Side-chain replacements in a minibinder against a Rickettsiales DUF669 protein

The target is a DUF669 domain-containing protein from Rickettsiales, or possibly one domain of it: MQFNDFNNAETSNFDLIKKGTIAKVQVKIKPGGYNDDEHGWTGAYVTKNEASDACYLNCEFTVLNGEHQGRKVWSLIGLYSSKNDNRWGNIGRGFIRAILNSSRGYSNTDESEKASQARKINSLAELDGIEFIAKIDVEIDRDGNDKNVIKTAIDPSHKAYLASEQRQAGSAVDNAVWG

The starting design is a helical minibinder of 71 residues: SFFSFLSDEDKRRLMRFLFRMLREAKKSGGGSKSPVVQMLKKLLKELAEDNPELYSAFISFLAKFDDDDDD

This is the structural model for those sequences.
Amino acid sequence: MQFNDFNNAETSNFDLIKKGTIAKVQVKIKPGGYNDDEHGWTGAYVTKNEASDACYLNCEFTVLNGEHQGRKVWSLIGLYSSKNDNRWGNIGRGFIRAILNSSRGYSNTDESEKASQARKINSLAELDGIEFIAKIDVEIDRDGNDKNVIKTAIDPSHKAYLASEQRQAGSAVDNAVWG
Amino acid sequence: SFFSFLSDEDKRRLMRFLFRMLREAKKSGGGSKSPVVQMLKKLLKELAEDNPELYSAFISFLAKFDDDDDD
């Protein structure tokens, strides 16, 4: 008997979370080992792609409440690319702004001093472990298959924000209602 | 960009095709430095550079694709 033969074992097969699903998530940054004092990048959070010089955060998001509690989603937050006037990095900065708005409870249009302070961080370490309300999406992965990604955060101006913040574990939310 | 006339879905289909072709070109004994692999990488970069979603997939692909040479 060969207990080390896994040919008969079944692999797990996770269904995609429906595009547009809104859920509370927590981000964990997988350390990439790269620092750059000129950008203020410390703590070795950044990953640099040697071939393209692209710099990004390699993120694992965990769904904290609702129907999909416990699900993990992996996607990148771009910080720098030498292409297209750093459009990829600028979109990543915008996503970080949305994360901070969502996590700290400020509308994106709030121009108060408190909102301005809420959109500042001393280092990338402040993003590691931060919780926020995400809108979950679907993109192609590195193998050409569809996968879930997170690239959008919902702030208090969104009608689903409060309910999503307070939702009980395991409850279902219809994406069409939220948005 | 050269690919701007394609819909988002057609760009995804083309990217999936290019990923497959790159893997096949690498297997066929050309390696990651072969002229065919380098040409396909340039096409993939051009397809992806104007679309942030595709650019993220491209960067993820490169990280895996180049690391496999270390095995």

The site has two parts. Target Y56, L76, W88 and I91 form a largely hydrophobic patch, bordered by K83, N84 and R87, which meets binder helix 3. The target strands and loop from D137 to D146, rich in acidic residues but also carrying I140 and R142, meet binder helices 1 and 3.

All structures and effects on binding here are computational judgements from a model of the interface, not measurements. Each round alters the working design, the best so far, and is compared with it.

1. S56M replaces a helix 3 serine that hydrogen-bonds to target W88. The predicted effect is strongly negative. No reliable binding arrangement emerges, perhaps because the long methionine fits poorly beside W88.

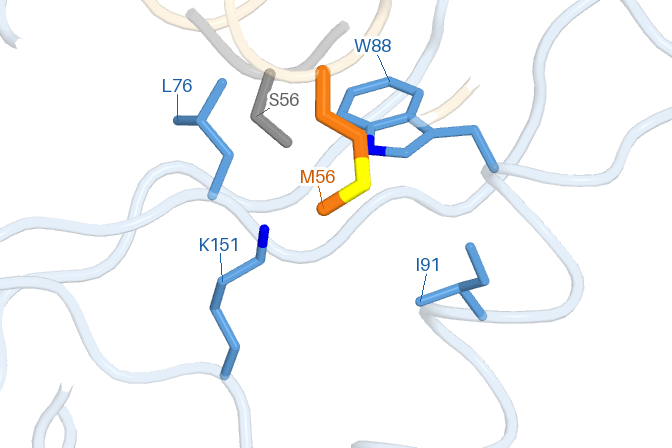
S56M near target L76, W88, I91 and K151, with the old side chain gray, the new one orange and target residues blue. These views use one predicted model apiece and draw its polar contacts as dashes; the discussion ignores those that don't recur across predictions.

2. L62F alters a helix 3 leucine that only grazes target N49 and S52. The variant scores far below the working design. Its placement is uncertain, and leucine's marginal contacts do not explain so large a loss.

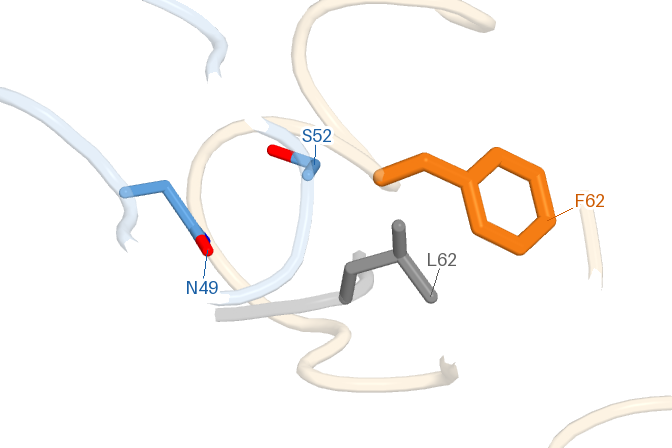
L62F beside target N49 and S52.

3. E53L removes a helix 3 carboxylate lying against the similarly charged target E139. The replacement is predicted to be harmful. The complex is no longer well defined, suggesting that an acidic group is useful here despite the apparent repulsion.

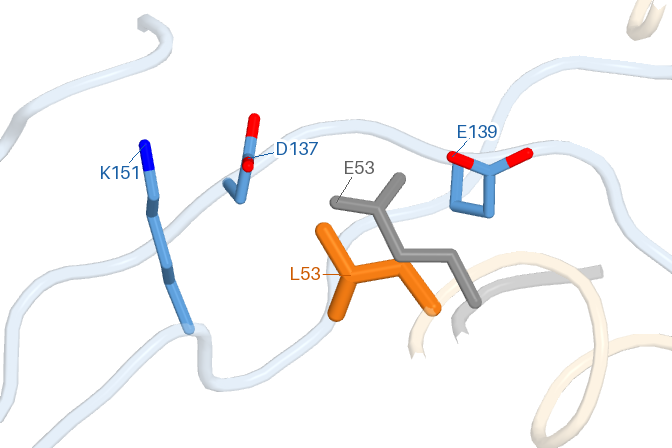
E53L with target D137, E139 and K151.

4. R12D reverses the charge of a helix 1 residue resting on target I140. This variant is predicted to bind much worse. It cannot be placed with confidence; aspartate probably lacks the reach to cover I140 and is repelled by the acidic surroundings.

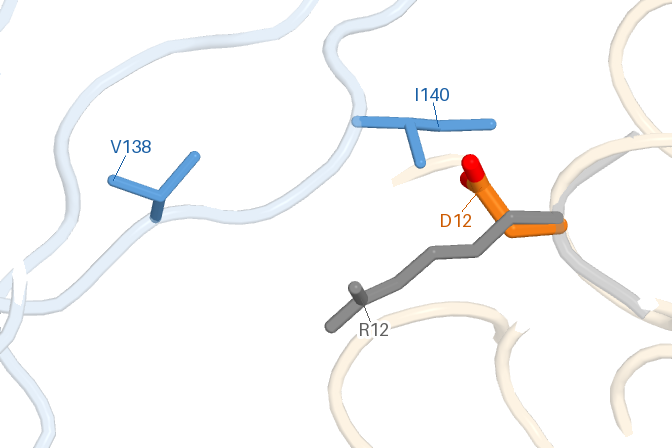
R12D, laid onto the earlier design's pose, near target V138 and I140.

5. I59M changes a helix 3 residue seated against target A54, Y56, L76 and W88. It is predicted to be helpful and is carried forward. The binder shifts, with M59 resting on W88. Binder R12 gains a salt bridge to target E139, R16 reaches target I140, and E49 makes a backbone hydrogen bond to target R87. Binder K45 leaves the like charge of target K83, while D50 loses its hydrogen bond to target N84 and F19 its contact with target R142. Flexible, unbranched methionine may permit a better overall seating.

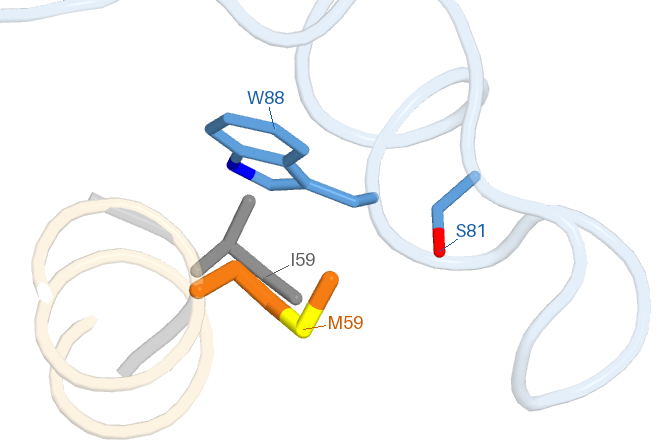
I59M near target S81 and W88, with the old binder laid onto the new pose.

6. S60Y enlarges a helix 3 residue that now touches target L76. The result scores far below the working design. No dependable pose is found, plausibly because the ring needs more room than this position offers.

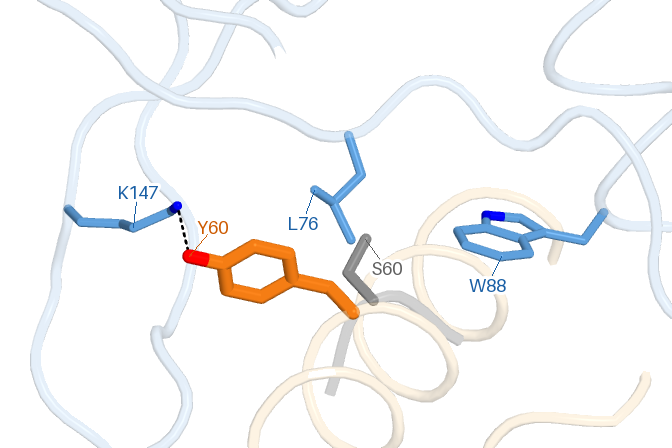
S60Y with target L76, W88 and K147.

7. Y55F removes the hydroxyl from a helix 3 tyrosine that hydrogen-bonds to target N84 and lies against N84, R87, W88 and I91. The predicted effect is negative. The ring keeps its packing, but the hydrogen bond disappears, as does the contact of binder K64 with target R142. The hydroxyl seems to help anchor the ring at the patch's polar edge.

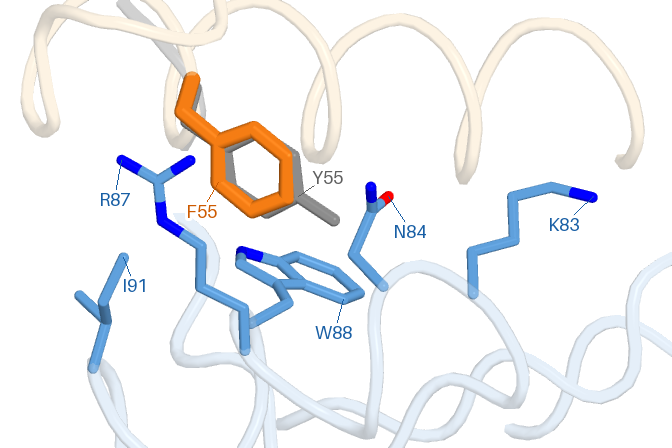
Y55F among target K83, N84, R87, W88 and I91.

8. Y55R + F61Y + A63Q all fall in helix 3. Binder Y55 bonds to target N84 beside the hydrophobic patch, F61 leans on target R142, and A63 sits against target Y56 and W88 with a backbone hydrogen bond to N49. The combination is predicted to be very harmful. The binder has no clear placement. Loss of the ring at 55 or crowding at 63 could be responsible, but the effects cannot be separated.

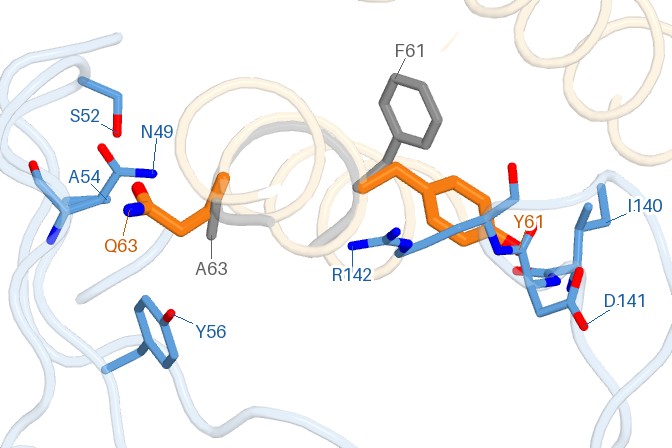
F61Y + A63Q, laid onto the earlier design's pose, near target residues including N49, Y56 and R142.

9. F65Y adds a hydroxyl to a helix 3 ring that just brushes target R142. It is predicted to be harmless but brings no gain and is not kept. Y65 makes no consistent target contact, suggesting a peripheral position.

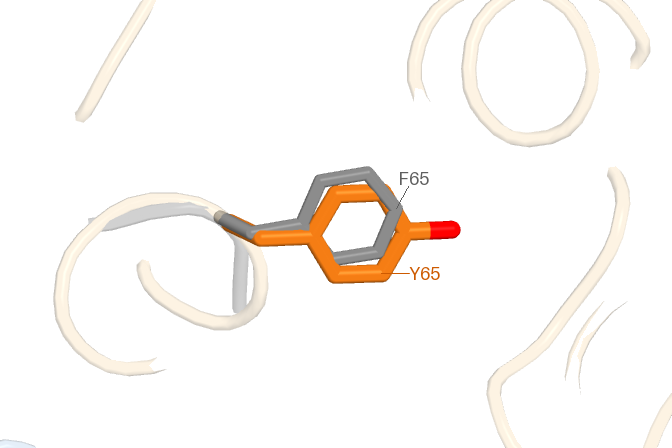
F65Y, with no target residue close enough to be drawn.

10. A57I puts a branched side chain where helix 3 meets target E139. The variant is predicted to bind worse. I57 still touches E139, but binder E53 loses a salt bridge to target K151, so the added bulk may disturb this neighbouring pair.

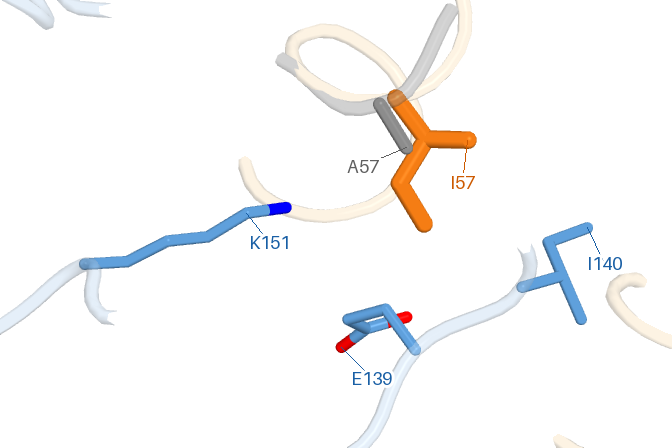
A57I beside target E139, I140 and K151.

11. F19I replaces a helix 1 ring lying on target I140. The variant scores above the working design and takes its place. I19 settles against target D143 and G144, although binder R16 loses its hydrogen bond to the G144 backbone. The smaller aliphatic group probably follows this loop's contour better.

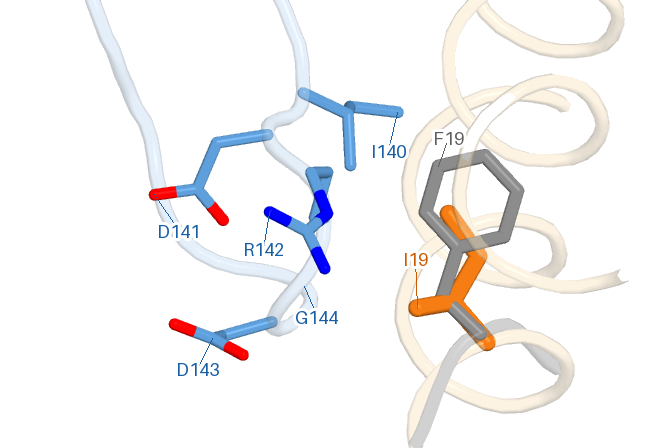
F19I along target residues I140 to G144.

12. In I19W + R23W + D67T, the original I19 contacts target D143 and G144, R23 in helix 1 forms a salt bridge with D143, and D67 in helix 3 scarcely reaches target N49. Together they have a negative predicted effect. W19 moves to target I140, W23 meets target R142, and T67 skims target N49 and A51. Binder R20 also loses contact with G144. Giving up the salt bridge is a plausible cost, though it is not tested alone.

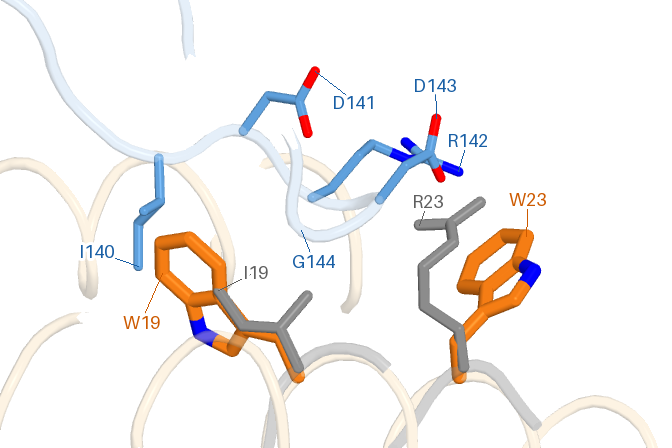
I19W + R23W along target residues I140 to G144.

13. E53D + S56I + D68E spans helix 3. Binder E53 pairs with target K151 close to the acidic D137 and E139, S56 lightly touches target W88 and I91, and D68 grazes target A51. The variant is predicted to bind better, and all three replacements are retained. D53 keeps the K151 bridge while clearing E139, I56 rests on I91, and E68 forms a salt bridge with target R142; binder R20 ceases to lie against target G144. Reduced repulsion, hydrophobic packing and the new charge pair may each contribute. Compact isoleucine may suit position 56 better than methionine, though the surrounding design has also changed since round 1.

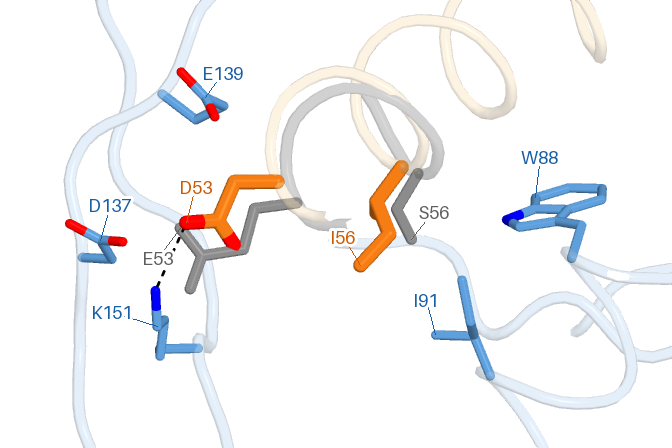
E53D + S56I with target W88, I91, D137, E139 and K151.

14. R16L replaces a helix 1 arginine that lies across target I140 and G144 and forms a salt bridge with D146. It is predicted to be strongly harmful. Leucine preserves the packing but not the bridge, and binder R12 also loses its pairing with target E139. Charge complementarity therefore appears central here.

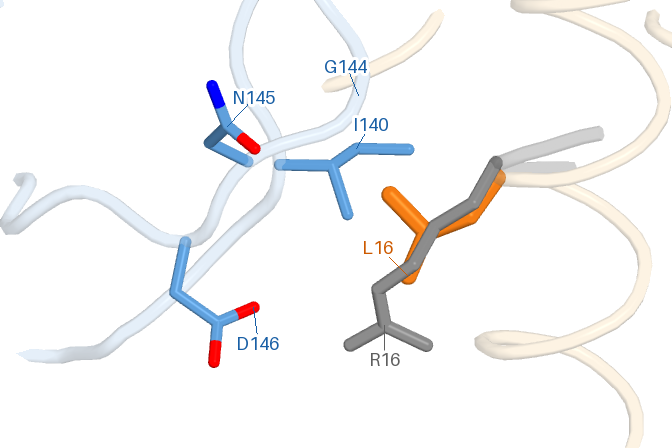
R16L near target I140, G144, N145 and D146.

15. A57V + S60N + F65Y alters helix 3, where A57 meets target E139, S60 now only skims target L76, W88 and R142, and F65 brushes R142. The variant scores about level with the working design and is not adopted. V57 contacts target E139 and I140, N60 rests on L76, and Y65 has no lasting partner. Binder D53 is no longer near target D137, but R23 loses a hydrogen bond to the R142 backbone. Gains and losses may cancel.

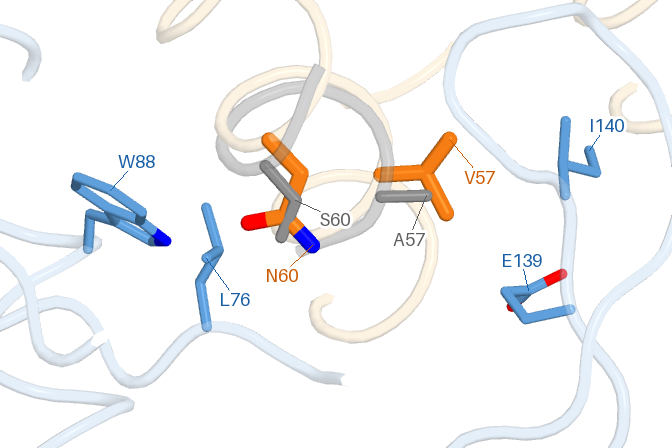
A57V + S60N with target L76, W88, E139 and I140.

The best design overall carries F19I + E53D + S56I + I59M + D68E, has a confidently modelled interface, and is predicted to bind far better than the start: SFFSFLSDEDKRRLMRFLIRMLREAKKSGGGSKSPVVQMLKKLLKELAEDNPDLYIAFMSFLAKFDDEDDD

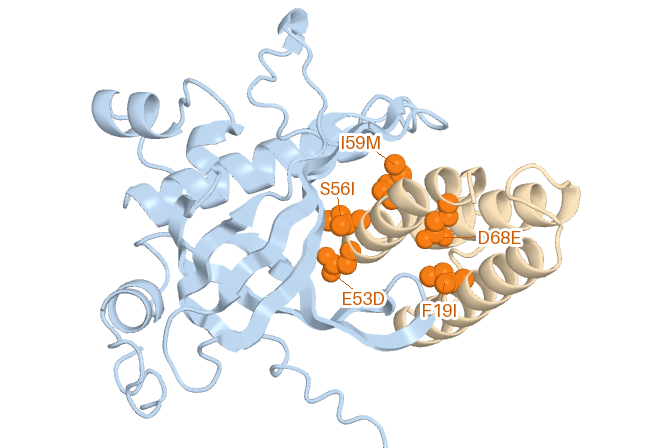
The final complex, with the target pale blue, the binder pale orange and side chains that differ from the start as orange spheres.

On binder helix 1, the predictions favor arginines at 12, 16 and 23, paired with target E139, D146 and D143, and a modest aliphatic residue at 19 against the loop. On helix 3, they favor tyrosine at 55 for both ring and hydroxyl, and flexible methionine at 59 against target W88. Aspartate at 53, isoleucine at 56 and glutamate at 68, facing target K151, I91 and R142, are supported as a group. Small residues look safest at 57, 60 and, less certainly, 63. The predictions argue against removing the positive charges of helix 1, making 53 hydrophobic, or placing methionine at 56 or aromatic rings at 60 or 62.